An exposed phenylalanine on a β-strand is the landmark of this site: a flat, greasy aromatic face on a surface otherwise rich in charged and polar groups. The target is a DUF386 domain-containing protein from Ancylomarina, and the binder is an antibody Fv made of a heavy chain (HC) and a light chain (LC). No laboratory measurement went into this account; the structures and the binding effects were all computed.

Target sequence: MIIDKIENLNIYKNLSDRLAKGIEYINNSDFSKIDLGTYQIEGDDVFAMVQEYNTRKIEDCKLEGHSKYIDIQYLIAGEEHIGLTSKTNQELEVRNDEGDYAFYKGDSTLFKFDQAVFGIFFPDDLHMPCVGLNQISKVRKVVVKVRI

Starting binder: VH: EVQLVESGAEVKKPGASVKVSCKASGYTFTTYTIHWVRQAPGQRLEWMGWIEIFKNKIKYSQKFQDRVTITRDTSASTAYMELSSLRSEDTAIYYCARSLGFGSGSSGLSGGGALDYWGQGTLVTVSS VL: QSALTQPASVSGSPGQSITISCTGTSSDGVNIAAVSWFQQHPGKAPKLMLYDGSERASGVSSRFSGSKSGNTASLTISGLQAEDEADYYCSSFDFNLNWVFGGGTKLTVL

Predicted complex (target, then binder):
């Protein structure tokens, strides 16, 4: 998993051509002019989701992983905590191959996300987004999906 | 102004097929999912399936999966639902409705239950 | 049979508050925290009132509120008015992205 300052995002373009396209989308987009929804960047290989939601209590959040796509997550507005752990032997709770996600039981370490940082989550990087610790807050987020 | 405009009412005989169209306007068609929901006279709402427009990914209700086909034409901003082997119990109003497109994971499911705009409904009457 | 159970009918007088329940089961995998509520007047398409359990759709009065407790989501209508007389449906989805509607509740304003 990669968590870094947003100013350093361009360093990670060198990991693959598809990641570079996802990173360029984030850099070149004015998210104040982009509505909620799903947007093609390169067919099914690279696409973005612009989402808005309220954070939830940790017991209402799910630890998840993806097998076909890498996530690039950046908070456009608001803040959340994301629980993070490496995939090892966690009990599988739910699998949805069509949606490219699975939910797992397990502990995670909370990391605070806001406009200063981004995350890149690979298939072995389990993450539990949407966590609000002290208060519910509204989050606006872009998630770029990059096919392996 | 978001609109979903469905095709006109249809009268069919048992064993025939019907294809209902749902033309979207006022938003970017590929950024949303289209659901098909029917309602027989005096009955509850019944989900038939959805299509995620940009990926052309489709989920069918188990009840209808053998008889329903959902398609889209992105150049026409139109979704279609075709129901084959019609029976009298298929007499119903057929609605299309939009929701946010689904990504993967729990954050992608937020707002997904918000079927915020509905077509006016298409009455399909199946009689011998 | 529906994985979401609603009462068949509910009634109240103008100015009162009423609550409509929507009960799921944990065995069905239905996300009770993500329940949506729809209002349907006779001959009309359903209208989204609430989503994600408690978020009001655009233009919906603050008289409509949502909550959950355990496996039950609730729609509360305060200050009941004659135009609130309609059918009300709850809806949600499971982790496999199958949608389901409750059986509907007829609200009568006496």
């Amino acid at each position: 998993m990669i968590i870094d300052k947003i100013e350093n995002l361009n360093i990670y373009k060198n990991l693959s051509d598809r990641l570079a396209k996802g990173i360029e989308y984030i850099n070149n987009s004015d998210f104040s002019k982009i509505d909620l929804g799903t947007y093609q960047i390169e067919g099914d290989d690279v696409f973005a989701m612009v989402q808005e939601y309220n954070t939830r209590k940790i017991e209402d959040c799910k630890l998840e992983g993806h097998s076909k796509y890498i996530d690039i997550q950046y908070l456009i507005a608001g803040e959340e905590h994301i629980g993070l752990t490496s995939k090892t032997n966690q009990e599988l709770e739910v699998r949805n191959d069509e949606g490219d996600y699975a939910f797992y039981k397990g502990d995670s370490t909370l990391f605070k996300f806001d406009q200063a940082v981004f995350g890149i989550f690979f298939p072995d990087d389990l993450h539990m987004p949407c966590v609000g610790l002290n208060q519910i807050s509204k989050v606006r987020k872009v998630v770029v999906k990059v096919r392996i | 102004e978001v609109q979903l405009v469905e095709s006109g009412a249809e009268v069919k005989k048992p064993g025939a097929s019907v294809k209902v169209s749902c033309k979207a306007s006022g938003y970017t068609f590929t950024t949303y999912t289209i659901h098909w929901v029917r309602q027989a006279p005096g009955q509850r709402l019944e989900w038939m399936g959805w299509i995620e427009i940009f990926k052309n990914k489709i989920k069918y209700s188990q009840k209808f999966q053998d008889r329903v086909t959902i398609t889209r034409d992105t150049s026409a901003s139109t979704a279609y639902m075709e129901l084959s082997s019609l029976r009298s119990e298929d007499t119903a109003i057929y609605y299309c409705a939009r929701s946010l497109g689904f990504g993967s994971g729990s954050s992608g499911l937020s707002g997904g239950g918000a079927l915020d705009y509905w077509g006016q409904g298409t009455l399909v009457t199946v009689s011998s | 049979q529906s994985a979401l159970t609603q009462p068949a009918s509910v009634s109240g007088s103008p100015g009162q508050s009423i609550t409509i329940s929507c009960t799921g089961t944990s065995s069905d995998g239905v996300n009770i925290a993500a329940v949506s509520w729809f209002q349907q007047h006779p001959g009309k398409a359903p209208k989204l009132m609430l989503y994600d359990g408690s978020e009001r759709a655009s233009g919906v009065s603050s008289r409509f509120s949502g909550s959950k407790s355990g496996n039950t989501a609730s729609l509360t209508i305060s200050g009941l008015q004659a135009e609130d007389e309609a059918d009300y449906y709850c809806s949600s989805f499971d982790f496999n992205l199958n949608w389901v509607f409750g059986g509907g509740t007829k609200l009568t304003v006496l």

Residues are counted sequentially along each chain. The landmark phenylalanine is target F103. In the starting model, LC F95 rested against it, as well as against target K62 and V94. On the heavy chain, CDR-H1 ran along target G37, T38 and Y39, while F54 in CDR-H2 sat over T38, Q40 and F47. CDR-H3 brought serines to a more polar area, where S104 hydrogen-bonded to H66 and K145, and S106 to E64. Each step below tried one substitution on the template, meaning the best design so far.

## Step 1: HC L109→F

Introduced into the binder, HC L109→F gave a predicted affinity that was improved, and it became part of the template. L109 lies in CDR-H3, and in the starting model its side chain had no lasting contact with the target. The phenylalanine that replaced it settled against target F103. A likely reason is that a larger, aromatic side chain could reach and complement the target's own aromatic ring, which the leucine had left unused.

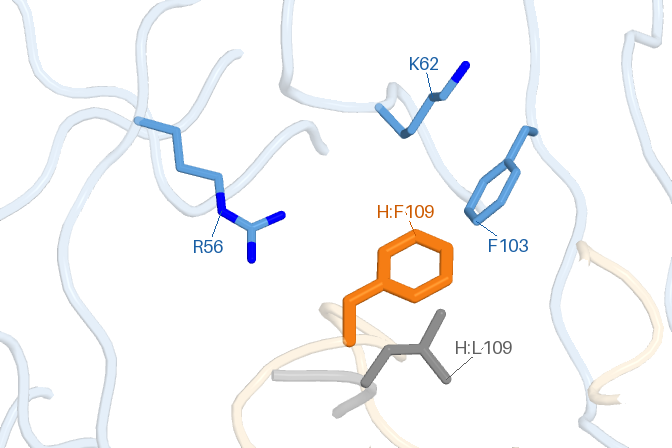
Close-up of HC L109→F with target residues R56, K62 and F103; the old side chain is gray, the new one orange and the target's residues blue. Throughout, dashed lines are the polar contacts of just the one model drawn; the text follows the consensus of the predictions, so the two can differ.

## Step 2: LC E55→N

On the matter of LC E55→N, predicted binding was essentially unaffected, and the template stayed as it was. E55 sits in CDR-L2, where it hydrogen-bonded to target N54 and lay against it. Asparagine did both of these things too. The two side chains differ in charge but are both polar, which probably explains why N54 accepted either. Elsewhere, the side chain of HC Y32 picked up a hydrogen bond to the backbone of target L36, with no clear benefit overall.

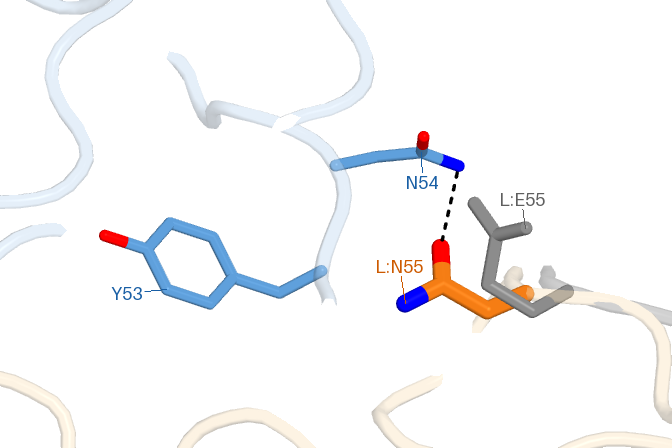
Close-up of LC E55→N with target residues Y53 and N54.

## Step 3: HC F54→L

When HC F54→L was applied to the binder, binding was predicted to stay about level, so the template kept its phenylalanine. This CDR-H2 residue covered target T38, Q40 and F47. Leucine still covered T38 and Q40, but exchanged F47 for Y39. Both side chains are nonpolar and fairly bulky, so this patch may ask for greasy surface more than for an aromatic ring.

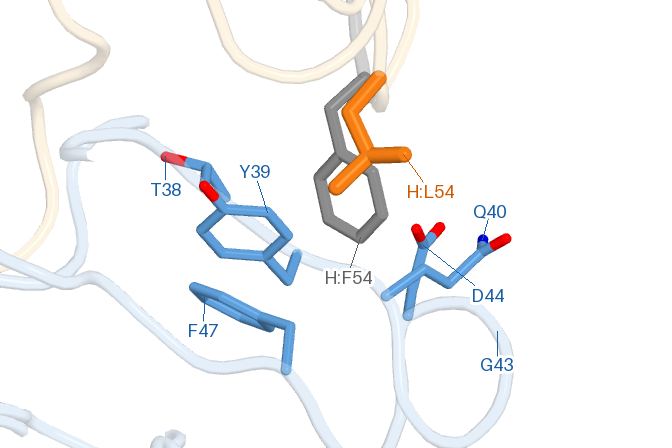
Close-up of HC F54→L with target residues T38, Y39, Q40, G43, D44 and F47.

## Step 4: HC G111→A

Note on HC G111→A: predicted binding went up, and the alanine was carried forward. G111, in CDR-H3, had no lasting contact with the target, and A111 did no more than brush target E52. Other contacts shifted at the same time. The backbone of HC S104 now hydrogen-bonded to target H66, and S104 also touched D100, while HC T31 lost its contact with G37. One added methyl group makes little direct interface here, so the contacts leave most of the gain unexplained.

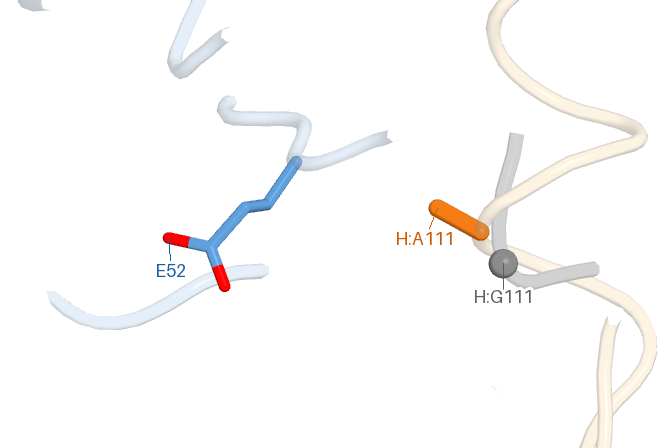
Close-up of HC G111→A with target residue E52.

## Step 5: HC S107→W

Introduced into the binder, HC S107→W gave a predicted affinity that was compromised, and the template kept serine. S107, another CDR-H3 residue, hydrogen-bonded to target Q51 and sat against Y53. Tryptophan gave up both contacts and lay on K62 and F103 instead. HC T31 also lost T38, and S104 lost H66 and D100, although LC A33 gained R56 and D60. The likely problem is size: so bulky a side chain could not stay in the small polar niche that the serine had filled.

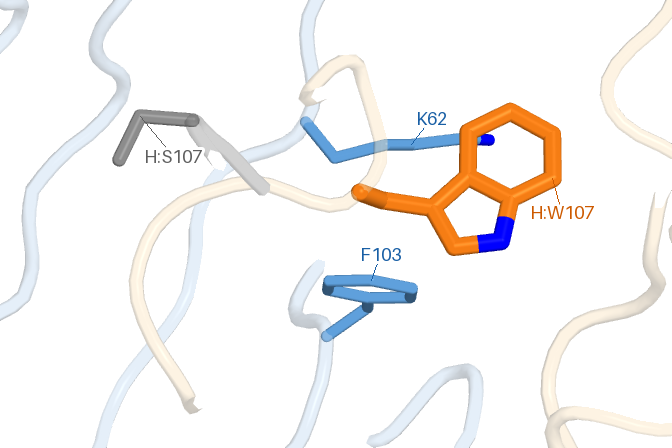
Close-up of HC S107→W, the old binder laid onto the new pose, with target residues K62 and F103.

## Step 6: HC T30→I

On the matter of HC T30→I, predicted binding suffered, and the substitution was dropped. T30 belongs to CDR-H1 and only grazed target T38; isoleucine had no lasting contact at all. Farther away, HC S104 lost D100, and the backbone of LC F95 lost its hydrogen bond to N96. Exchanging a polar side chain for a greasy one that finds no greasy partner is a plausible cost, though such a slight local change explains the result only in part.

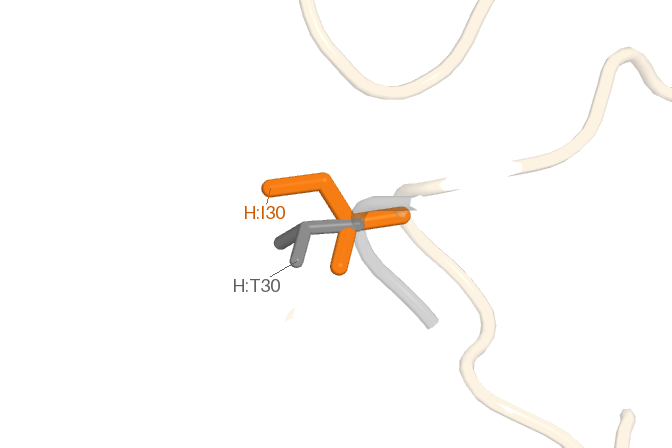
Close-up of HC T30→I, with no target residue close enough to be drawn.

## Step 7: HC T31→V

When HC T31→V was applied to the binder, binding was predicted to go down, and threonine stayed in the template. This CDR-H1 neighbor of T30 lay against target T38 and Y39. Valine kept both and added G37, so local packing does not account for the loss. Valine is close to threonine in size but lacks its hydroxyl group, and that lost polarity may matter. The model also lost the contacts of HC S104 with H66 and D100, and the backbone hydrogen bond from LC F95 to N96.

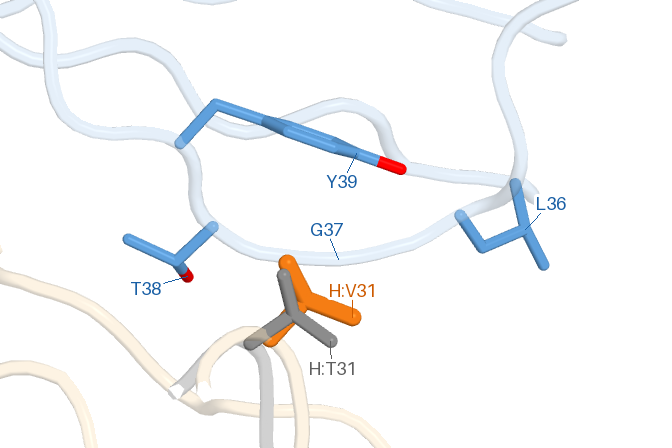
Close-up of HC T31→V with target residues L36, G37, T38 and Y39.

## Step 8: LC F95→Y

Note on LC F95→Y: predicted binding went up, and tyrosine joined the template. At this CDR-L3 position, phenylalanine lay against target V94 and F103, while its backbone hydrogen-bonded to N96 and Y101. Tyrosine kept every one of those contacts. It preserves the aromatic ring that suits F103 and adds a hydroxyl group, but the model shows no new partner for that group, so the source of the gain remains open.

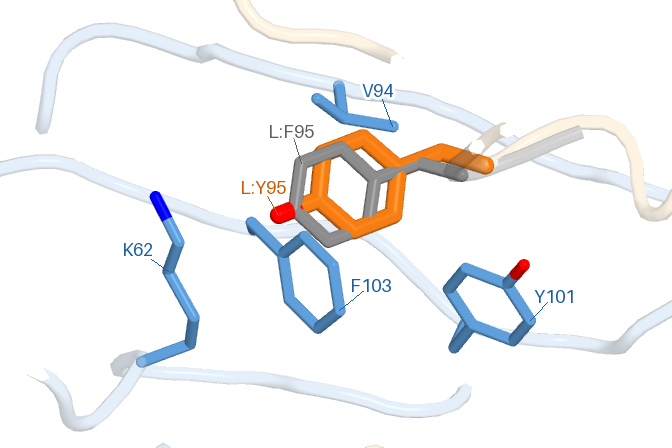
Close-up of LC F95→Y with target residues K62, V94, Y101 and F103.

## Step 9: HC S104→F

Introduced into the binder, HC S104→F gave a predicted affinity that was severely compromised, and the template kept its serine. S104, in CDR-H3, hydrogen-bonded to target K145 and, through its backbone, to H66; it also touched D100. Phenylalanine covered more surface, namely F47, G99, D100 and K145, yet both hydrogen bonds disappeared. So did the one from the backbone of LC Y95 to N96. A nonpolar ring cannot hydrogen-bond to a charged lysine as serine can, which probably made this a poor trade.

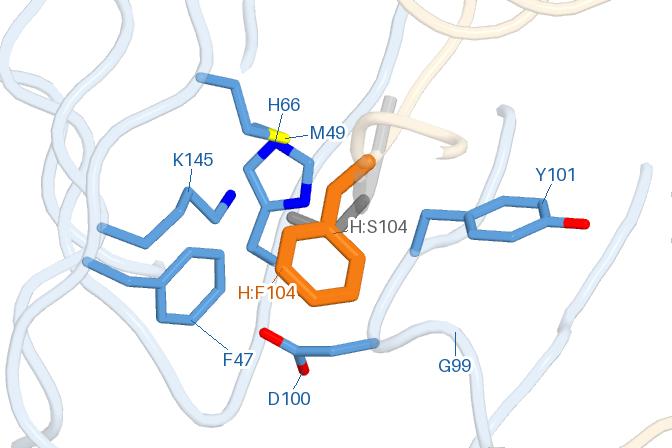
Close-up of HC S104→F with target residues F47, M49, H66, G99, D100, Y101 and K145.

## Step 10: HC Y32→H

On the matter of HC Y32→H, predicted binding improved, and histidine entered the template. Y32 sits in CDR-H1 at the edge of the interface, where it made only glancing contact with target L36. H32 did the same. Histidine is smaller than tyrosine but still aromatic and polar. Nothing in the contacts explains why the change helped.

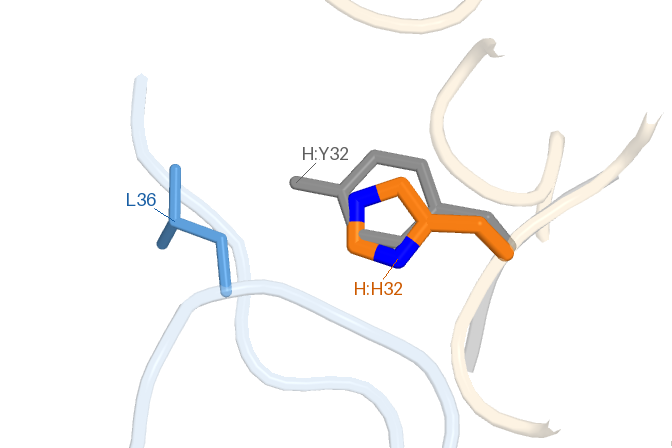
Close-up of HC Y32→H with target residue L36.

## Step 11: HC K59→Q

When HC K59→Q was applied to the binder, binding was predicted to hold about steady, and the template kept lysine. K59, in CDR-H2, formed a salt bridge with target E98. Glutamine is neutral, so it could not, and it made no lasting contact of its own. The charge pairing looks right on paper, but this result suggests that it adds little to the predicted affinity.

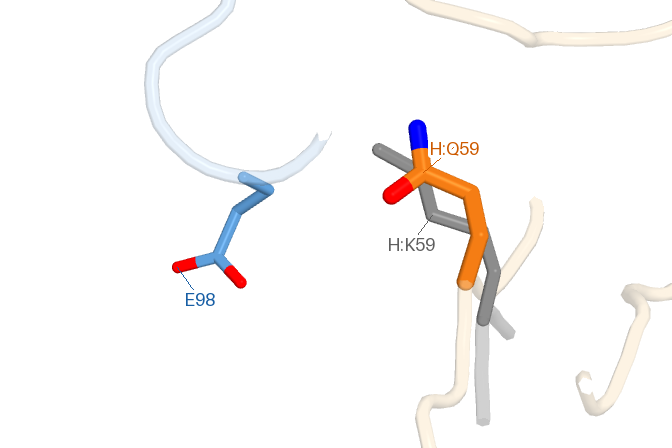
Close-up of HC K59→Q with target residue E98.

## Step 12: HC F102→G

Note on HC F102→G: predicted binding went down, and phenylalanine was retained. Neither F102 nor G102 had a lasting contact with the target, and HC A111 even gained one with Q51. Direct contacts therefore do not explain the loss. Glycine removes a large aromatic side chain from CDR-H3, so F102 may help by supporting the loop from within the binder.

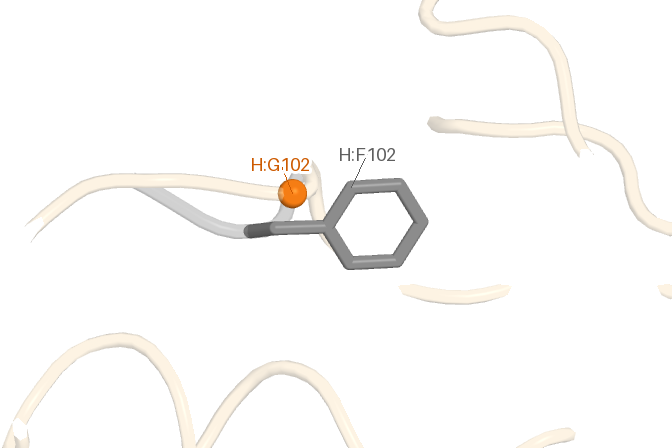
Close-up of HC F102→G, with no target residue close enough to be drawn.

## Step 13: HC S106→R

Introduced into the binder, HC S106→R gave a predicted affinity that was reduced, and the serine stayed. In CDR-H3, S106 hydrogen-bonded to target E64 through both its backbone and its side chain, and it sat against F103. With arginine, only the backbone bond remained. HC S104 gained a hydrogen bond to H66, but this did not make up the difference. Opposite charge alone might seem to favor arginine beside E64, yet no salt bridge formed; the side chain was probably too large for the place serine had occupied.

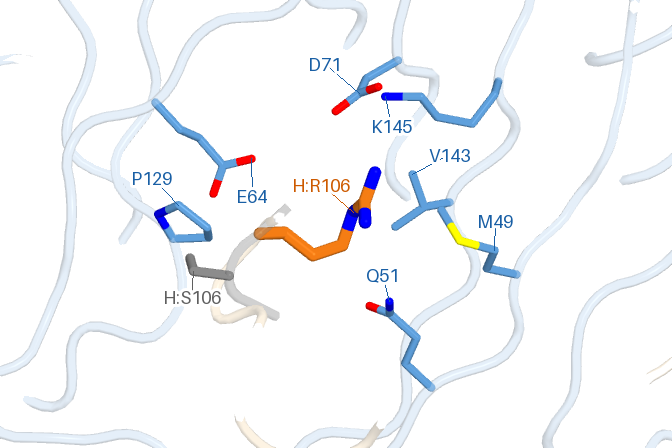
Close-up of HC S106→R with target residues M49, Q51, E64, D71, P129, V143 and K145.

## Step 14: HC F54→E

On the matter of HC F54→E, predicted binding suffered badly, and the template kept phenylalanine. F54 again covered target T38, Q40 and F47. Glutamate held on to Q40 alone, with its side chain hydrogen-bonding to that residue's backbone. LC Y95 gained contact with K62, but to no overall advantage. A charged side chain is a poor substitute for a greasy one on this patch, whereas leucine, also nonpolar, had been tolerated.

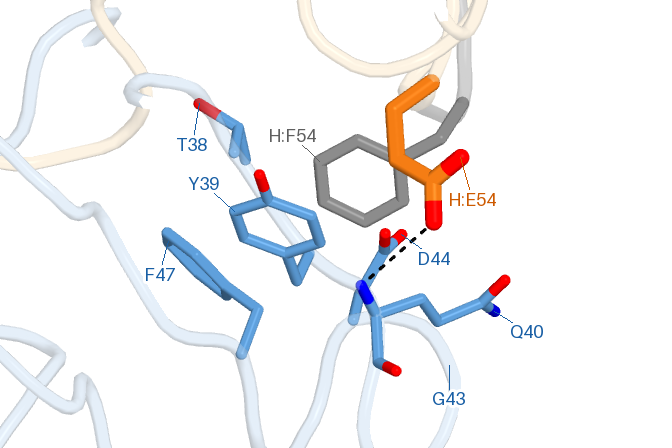
Close-up of HC F54→E with target residues T38, Y39, Q40, G43, D44 and F47.

## Step 15: HC S107→K

When HC S107→K was applied to the binder, binding was predicted to go down, and serine was kept again. The hydrogen bond to target Q51 and the contact with Y53 were both lost, and the lysine ended up near R56, which is also positively charged. LC E55 formed a new salt bridge with K138, without rescuing the design. Repulsion between like charges probably added to the loss of the serine's contacts.

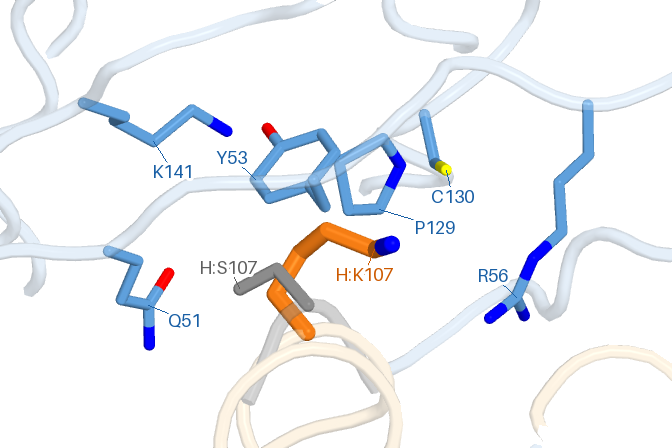
Close-up of HC S107→K with target residues Q51, Y53, R56, P129, C130 and K141.

## Step 16: HC S106→E

Note on HC S106→E: predicted binding went down, and the template was left unchanged. The backbone hydrogen bond to target E64 survived, but the side chain's own bond to E64 and its contact with F103 did not. HC S107 also lost Q51, and HC F109 lost Y101. Placing a negative charge beside the target's own glutamate is the likely fault, on top of the larger size.

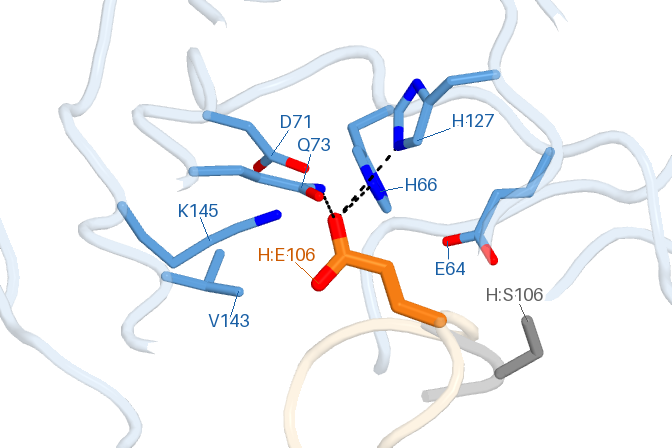
Close-up of HC S106→E with target residues E64, H66, D71, Q73, H127, V143 and K145.

## The finished template

The best design carried four substitutions: HC L109→F, HC G111→A, LC F95→Y and HC Y32→H. Its predicted binding was far better than that of the starting binder, and its interface was modelled with confidence.

Final binder: VH: EVQLVESGAEVKKPGASVKVSCKASGYTFTTHTIHWVRQAPGQRLEWMGWIEIFKNKIKYSQKFQDRVTITRDTSASTAYMELSSLRSEDTAIYYCARSLGFGSGSSGFSAGGALDYWGQGTLVTVSS VL: QSALTQPASVSGSPGQSITISCTGTSSDGVNIAAVSWFQQHPGKAPKLMLYDGSERASGVSSRFSGSKSGNTASLTISGLQAEDEADYYCSSFDYNLNWVFGGGTKLTVL

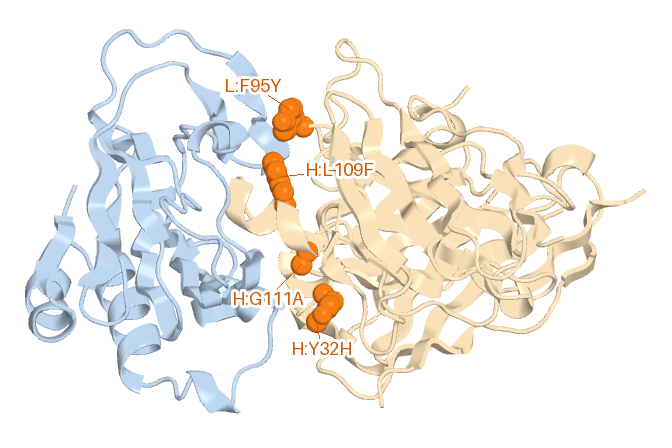
The whole final complex, with the target pale blue, the binder pale orange and the side chains that differ from the start shown as orange spheres.

## What this target wants from a binder

The predictions favor aromatic side chains around target F103: phenylalanine at HC 109 and tyrosine at LC 95. Over T38 and Q40, HC 54 should be nonpolar. Phenylalanine and leucine scored alike there, while glutamate was strongly disfavored.

The polar stretch of CDR-H3 calls for small side chains that can hydrogen-bond. Serine was preferred at HC 104, near H66 and K145; at HC 106, beside E64 and F103; and at HC 107, beside Q51 and Y53. Large or charged replacements are best avoided at 106 and 107, as is phenylalanine at 104. In CDR-H1, threonine was preferred at HC 30 and 31 over greasy side chains of similar size.

Some positions are more forgiving. Glutamate or asparagine served at LC 55, opposite N54, and the salt bridge from HC K59 to E98 appeared dispensable. Other preferences are worth keeping but lack a clear explanation in the contacts: alanine at HC 111, histidine at HC 32 and phenylalanine at HC 102. Across the site, the predictions reward a side chain that fits its immediate surroundings over one that simply covers more surface.